# Minibinder design against a bacterial thiol:disulfide interchange protein

The target was a bacterial thiol:disulfide interchange protein, a type of enzyme that helps other proteins form disulfide bonds.

Target sequence: MIKHIALALTLAVAPLSSFAAQFVEGKHFTQISDKAPSAQPKLTEFYSFYCHNCFNMETQYLGDIKANLNKNVKFDSKHVDFMNSEIGTEVMRSLAVIQELDAGDKMTHAMFAAIQGDEGANGHGHDHDHSAHEKPELNNRDDIKKVFANNGFDINKYDAIADSKAVNDKIDLWRVQQREFRIQSVPAFIVNDKYAVNMGQVRTLGELIDLINYLAVEHK

The starting minibinder had 63 residues: MPIFFYAKKRRNDDGDDELVAYYFDENGESQKIVYSKEDLKDPEIRKELKEDHGPQFEFLLAQ

Here is the predicted structure of the unmutated complex.
């Protein structure tokens, strides 16, 4: 880019080299796969419904992140398997069910709230709490199905979807990728199945969004 | 109280594990709170971290 000649050029180029100089491999992001980047540019969030920081991400920041992704960048969500328990697996499976139902952010939020409470992101005493059981105890699949029913979803189809090949293959893939990408802290942002964002190294939400877009469509 | 978006365990220069929790402040700038090994033994701090981090608190410490 030649500043003195390119002044009449479009500033439609934020110069590609300036983002390359701004974002440093090993500092702002790391390469977590030697495979080619995904053909479809994408942002993947790995998270858990048990993760409080993930609930905060969902309620406070994820809307702005998704709204400011480059139009060619797809977003998907994957659940980690940190609980190593039967109910933990069923909670993980419920995200895959949400995706098969195309139930969207409403049902995702409902699962977070069922596990962590409606105020989970901000964590405040509502002094009008009437009991220790203001939220459902999620001990089995039937408890999860009650959350879906309470949010207007037809639970008569839940078991067939949850036990389907499509859902089983999906959670198997998520487990493989969790290990392959060495996911140890959530929420984790993975770009193009190749780069992990260093979440502690971004200075602002705007910089986080800029880094994701840079990795997705410019850096490759 | 901060609205944390990320936390990780790190090892300090003395070889001790610390918890680092990150939030965006009112200006949208990333800030952090560092919980030392001694902080993580304090019952009142542990209670606060369980309230702030919810069910994941024990998982983060086990990593």
């Amino acid at each position: 880019m030649i500043k003195h000649i390119a002044l009449a050029l479009t500033l439609a180029v934020a110069p590609l080299s300036s983002f390359a100089a701004q974002f440093v491999e090993g500092k702002h992001f790391t390469q977590i796969s030697d495979k080619a980047p995904s053909a479809q540019p994408k942002l993947t969030e790995f998270y858990s419904f048990y993760c409080h920081n993930c609930f905060n991400m969902e309620t406070q920041y994820l809307g702005d992140i998704k709204a400011n992704l480059n139009k060619n960048v797809k977003f998907d969500s994957k659940h980690v398997d940190f609980m190593n328990s039967e109910i933990g697996t069923e909670v993980m499976r419920s995200l895959a069910v949400i995706q098969e139902l195309d139930a969207g952010d409403k049902m995702t939020h409902a699962m977070f709230a069922a596990i962590q409470g409606d105020e989970g992101a901000n964590g405040h005493g509502h002094d009008h709490d009437h009991s220790a059981h203001e939220k459902p105890e999620l001990n089995n699949r039937d408890d999860i199905k009650k959350v879906f029913a309470n949010n207007g979803f037809d639970i008569n189809k839940y078991d067939a979807i949850a036990d389907s090949k499509a859902v089983n293959d999906k959670i198997d893939l998520w487990r493989v990728q969790q290990r392959e990408f060495r996911i140890q802290s959530v929420p984790a942002f993975i770009v193009n199945d190749k780069y992990a964002v260093n979440m502690g190294q971004v200075r602002t939400l705007g910089e986080l969004i800029d880094l994701i877009n840079y990795l997705a469509v410019e850096h490759k | 109280m901060p609205i944390f978006f990320y936390a990780k365990k790190r090892r300090n220069d003395d070889g001790d594990d610390e918890l680092v929790a990150y939030y965006f402040d009112e200006n949208g700038e990333s800030q952090k709170i560092v919980y030392s090994k001694e902080d993580l033994k304090d019952p009142e701090i542990r209670k606060e971290l369980k309230e702030d981090h919810g069910p994941q608190f024990e998982f983060l410490l086990a990593q």

The site spanned the target's S48–Y61 stretch, the hydrophobic pair F82 and M83, the Q184–P187 loop and the M199–L205 segment. The binder met it with three strands, two helices and adjoining loops. All structures and outcomes here were predicted by computation, and none was measured experimentally.

## 1. H53N and F59D

H53N with F59D was a predicted loss for binding relative to the start. Binder H53 had hydrogen-bonded to target N53, whereas the asparagine only grazed target F82. In helix 3, binder F59 had rested against F82, but the aspartate found no stable partner, and the binder shifted. Either lost interaction could have been responsible. Neither mutation was kept.

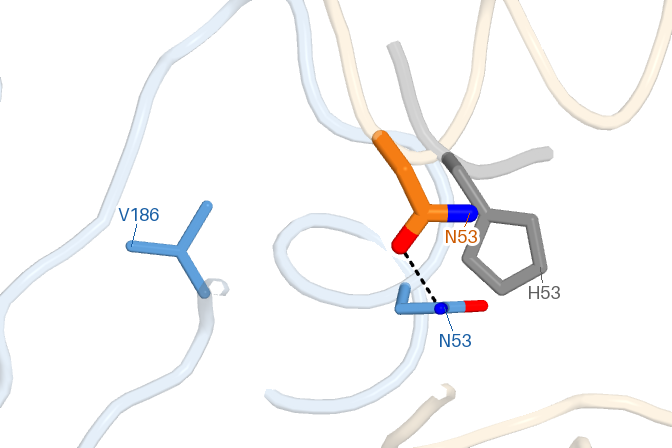
H53N near target N53 and V186, with the old binder overlaid on the new pose (old side chain gray, new orange, target residues blue). In every panel, a dashed line is a polar contact in that particular model; some don't hold up in repeat predictions, and the text doesn't count them.

## 2. Y22Q, D52S and G54Y

The Y22Q, D52S and G54Y mutant had far lower predicted affinity than the running best and was dropped. Binder Y22, in strand 2, had lain against target G200, while D52 and G54 had skimmed target H52. The mutant could not be placed reliably, so its contacts offered no explanation.

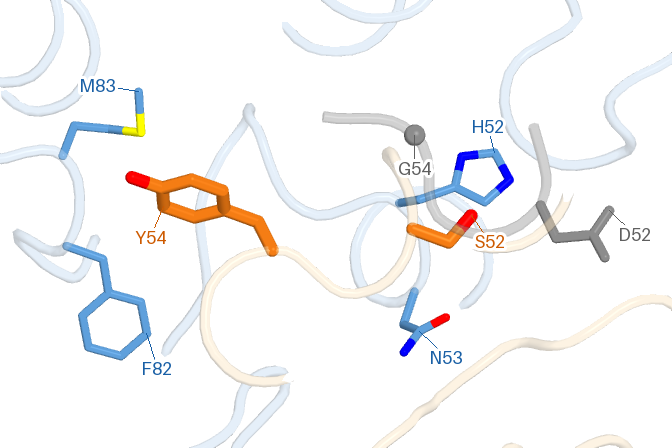
G54Y and D52S overlaid on the earlier pose, with target H52, N53, F82 and M83.

## 3. F24Y and Q63N

Once F24Y and Q63N were introduced, modelled binding weakened. The tyrosine in strand 2 retained the phenylalanine's contacts with target Y61, T204 and L205. At the binder's C-terminus, however, the shorter asparagine lost Q63's packing and hydrogen bond with target Q184. That was a plausible cause, though not an isolated one. The pair was discarded.

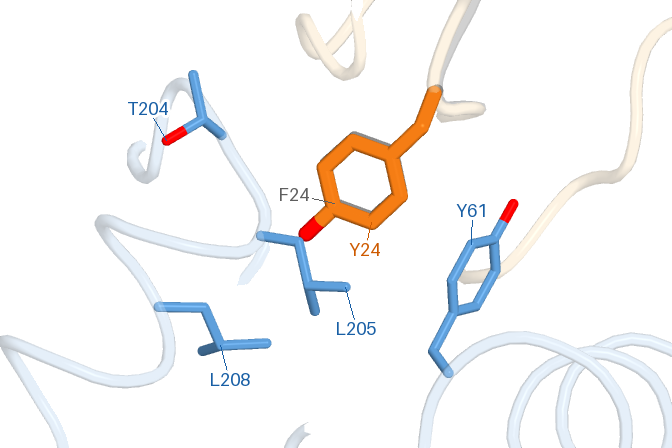
F24Y with target Y61, T204, L205 and L208.

## 4. Q56E

Q56E was a predicted gain for binding. In helix 3, the glutamine had contacted target C51. The glutamate kept that contact, hydrogen-bonded to target S48 and settled against Y50, F82 and M83. The two side chains are nearly the same size, so the carboxylate, a strong acceptor for a serine hydroxyl, probably made the difference. This mutant became the running best.

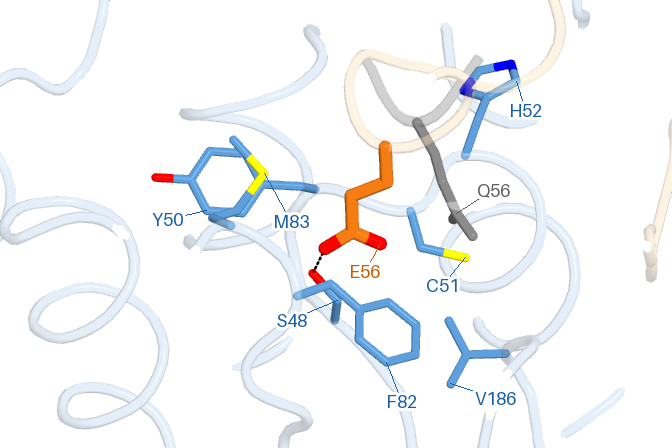
Q56E with target S48, Y50, C51, F82 and M83.

## 5. E56A

For E56A, computed affinity was lower than for the running best. Alanine still touched target C51 but lost the bond to S48 and the contacts with Y50, F82 and M83, as expected of a short side chain with no polar tip. Binder E56 stayed.

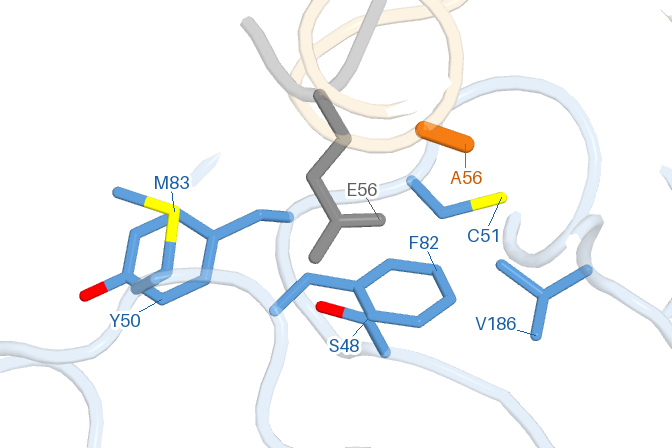
E56A with target S48, Y50, C51, F82 and M83.

## 6. E56N

With E56N in place, the design was predicted to bind more weakly. Like alanine, asparagine retained only the contact with target C51. Since the original glutamine had also lacked the bond to target S48, the position seemed to need both glutamate's reach and its carboxylate. E56 was again retained.

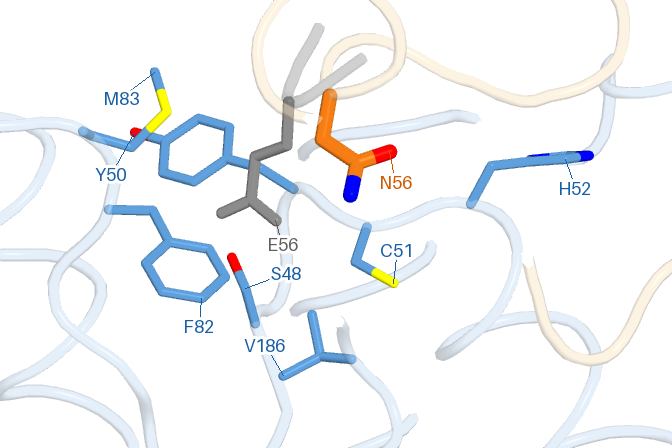
E56N with target S48, Y50, C51, F82 and M83.

## 7. S30Q

S30Q came out as a loss for predicted binding. Binder S30, in strand 3, had packed against target R203 and shared a backbone hydrogen bond with it. Glutamine preserved both, touched target G200 and added hydrogen bonds to the backbone of M199 and V202. Elsewhere, binder F59 reached target Q184, but binder H53 lost its backbone bond to target H52. The contacts did not clearly explain the result; desolvating and immobilizing a glutamine may have cost more than it returned. S30 stayed.

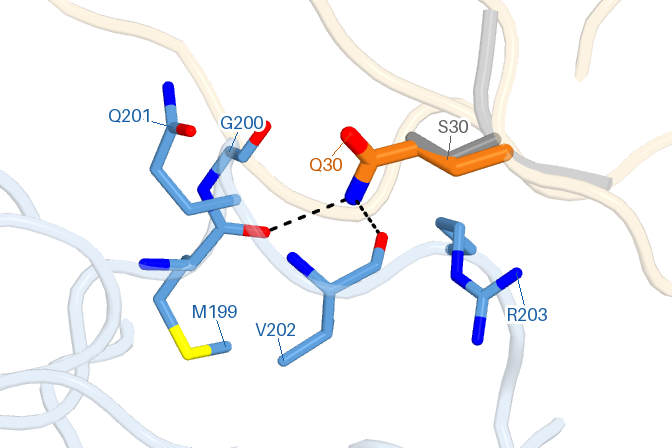
S30Q with target M199, G200, V202 and R203.

## 8. P2K and A7I

The P2K and A7I mutant had higher predicted affinity than the running best, and both mutations were carried forward. Binder position 2, in the N-terminal loop, had no lasting target contact before or after, and position 7, in strand 1, kept its backbone hydrogen bond to target S185. Binder H53 lost its backbone bond to target H52, and binder P55 its contact with target Y50. These changes left the improvement unexplained.

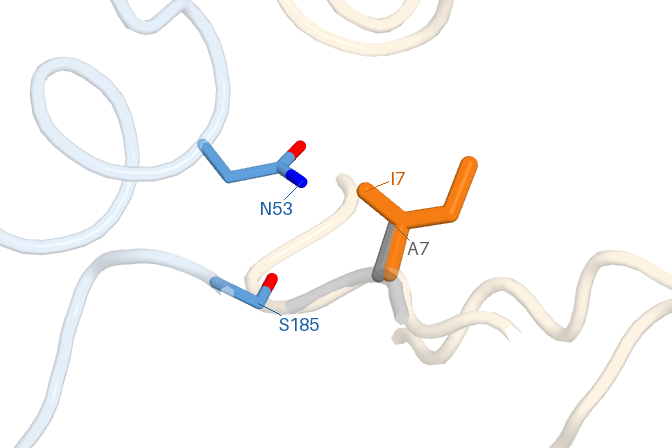
A7I with target N53 and S185.

## 9. F24W

Once F24W was introduced, modelled binding was neither tighter nor weaker. Tryptophan kept the contacts with target Y61, T204 and L205 and added a hydrogen bond to the R203 backbone. Binder F5, meanwhile, lost contact with target M57 and Y61, which may have offset the new bond. F24 was retained.

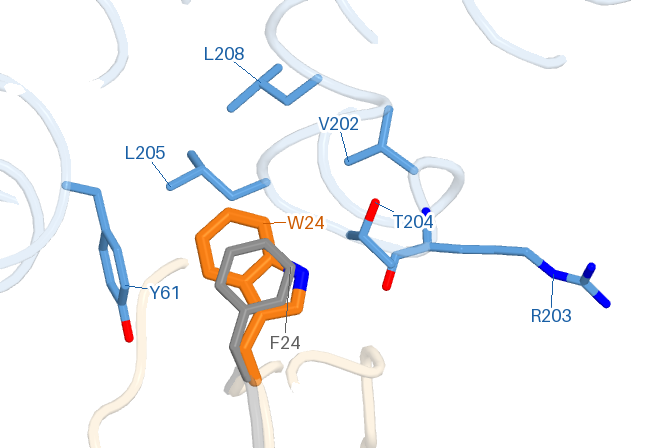
F24W with target Y61, R203, T204 and L205.

## 10. F4L, F5G and Y6F

F4L, F5G and Y6F together were a large predicted loss and were rejected. Binder F4's backbone had bonded to target N56, while F5 and Y6 in strand 1 had lain against target M199 and nearby residues. No dependable binding pose emerged for the mutant. Glycine removes packing surface and tends to loosen strands, making F5G a reasonable suspect, although it was not tested alone.

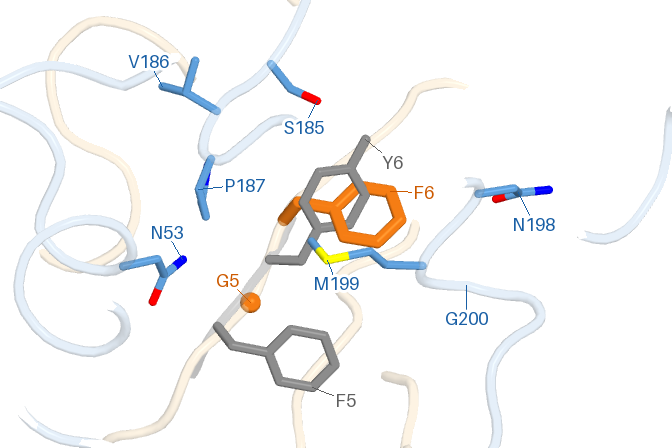
Y6F and F5G with target S185, V186, P187 and M199.

## 11. Y6I, K8E and D52E

With Y6I, K8E and D52E, computed affinity exceeded that of the running best, and all three were kept. Binder Y6 had contacted target S185 and M199; isoleucine added V186 and P187, suggesting that a branched aliphatic side chain suited this nonpolar patch. Binder positions 8 (strand 1) and 52 (helix 2) remained peripheral. Binder P55 and E56 picked up contacts with target Y50 and F82, respectively, while binder F5 lost those with target M57 and Y61. No single mutation could be credited.

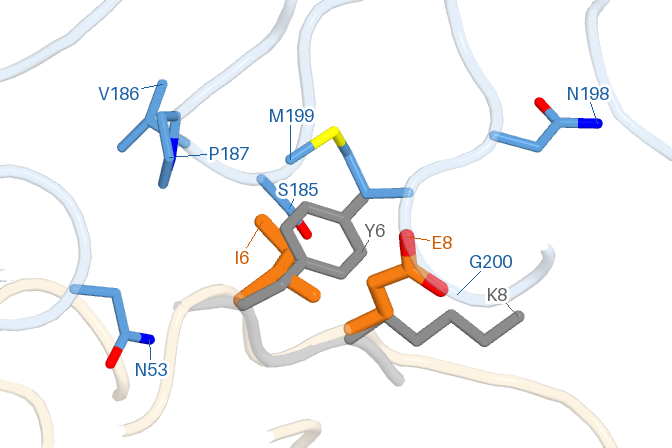
Y6I and K8E with target S185, V186, P187, M199 and G200.

## 12. S30L, Q31R and H53F

After S30L, Q31R and H53F were introduced, predicted binding weakened. Leucine kept the contacts with target R203 and added G200, while binder position 31 stayed out of the interface. In helix 2, phenylalanine leaned on target N53 but lacked the histidine's hydrogen bonds to target H52 and N53. The binder shifted, gaining contacts with target M57 and Y61 while strand 1 let go of S185 and V186, apparently a poor exchange. None of the three was kept.

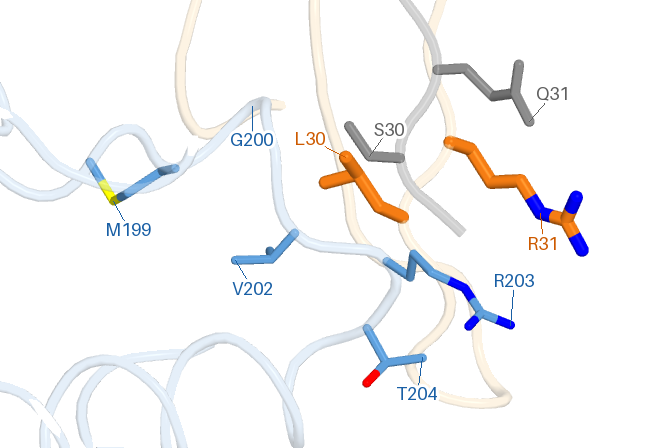
S30L and Q31R with target G200, V202 and R203.

## 13. G28Y, H53T and E56S

G28Y, H53T and E56S amounted to a large loss for predicted binding. In strand 3, tyrosine turned a glancing contact with target L205 into packing and a backbone hydrogen bond. However, threonine gave up the bonds to target H52 and N53, and serine lost target S48, Y50 and M83, keeping only F82. These losses probably outweighed the gains, which included a backbone bond from binder E52 to target H52. The mutant was dropped.

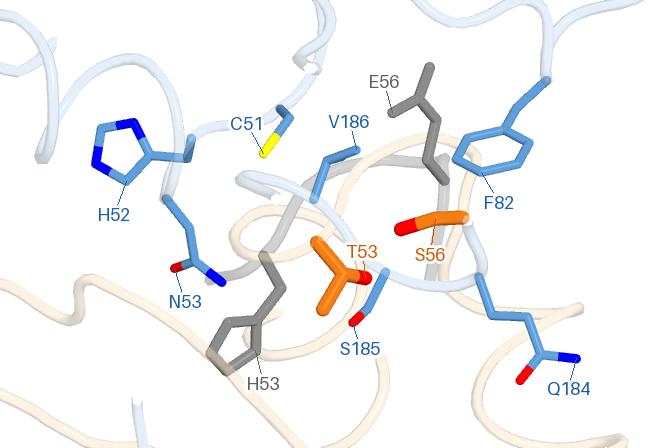
E56S and H53T with target C51, H52, N53 and F82.

## 14. F24T and E52K

The F24T and E52K mutant had far lower computed affinity than the running best and was discarded. Binder F24 had sat against target Y61 and T204, and binder E52 had brushed target H52 and N53. The mutant's placement was too uncertain to interpret. Loss of the aromatic ring was a plausible cause, but the charge reversal could also have contributed.

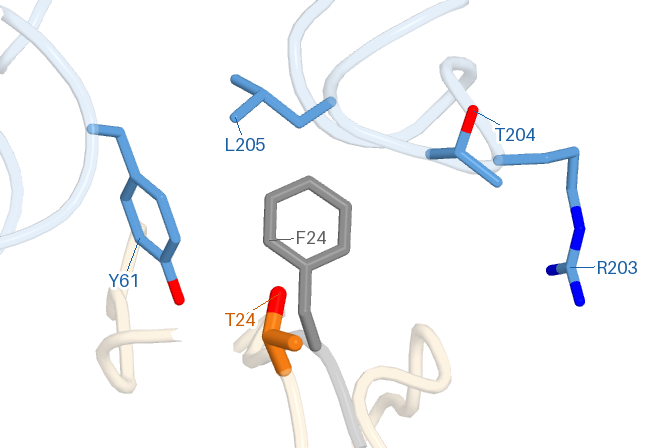
F24T overlaid on the earlier pose, with target Y61, R203, T204 and L205.

## 15. F4S, E52A and L60G

Once F4S, E52A and L60G were introduced, the design was predicted to bind far more weakly. Serine kept the backbone bond to target N56 and added a bond to N53, alanine bonded through its backbone to target V186, and glycine lost leucine's faint contact with target Q184 and S185. The binder moved, and its I6 and I7 lost their hold on target S185. Glycine may also have destabilized helix 3. The running best was unchanged.

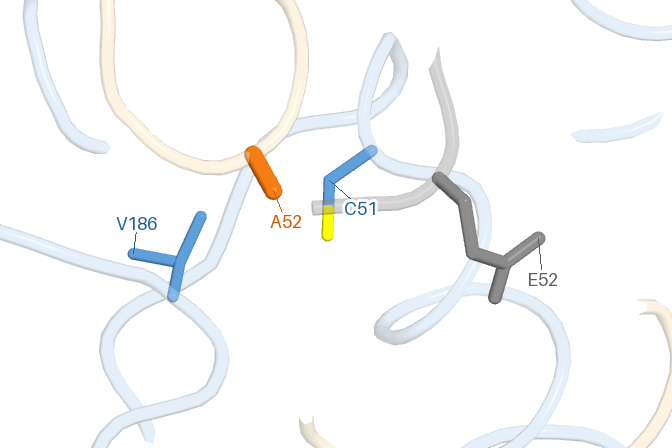
E52A with target C51 and V186, with the old binder overlaid on the new pose.

## What the predictions favored

The best design was mutant 11, which carried P2K, Y6I, A7I, K8E, D52E and Q56E. It was predicted to bind far better than the start, with a confidently modelled interface.

Final sequence: MKIFFIIEKRRNDDGDDELVAYYFDENGESQKIVYSKEDLKDPEIRKELKEEHGPEFEFLLAQ

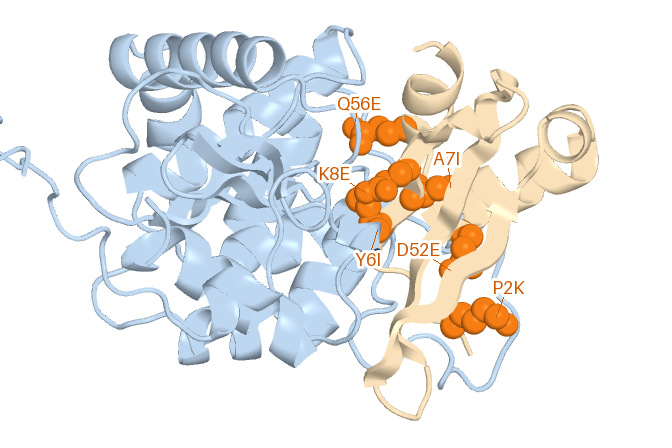
The final complex, with the target pale blue, the binder pale orange and side chains that differ from the start as orange spheres.

The predictions most clearly favored glutamate at binder position 56, bonded to target S48 beside Y50, F82 and M83. They accepted either phenylalanine or tryptophan at position 24, against target Y61, and preferred serine to glutamine at position 30, whose backbone paired with target R203.

More tentatively, because the evidence came from combined mutations, they favored histidine at binder position 53 for bonding to target H52 and N53, and a hydrophobic strand 1 (F5, I6, I7) along target M199 and S185–P187. They also favored an aromatic ring at position 59 against target F82, and glutamine at 63 to reach target Q184.

The predictions argued against shortening or neutralizing binder E56, replacing H53, removing the ring at position 24, and putting glycine in strand 1 or helix 3. Extra hydrogen bonds alone did not ensure better predicted binding.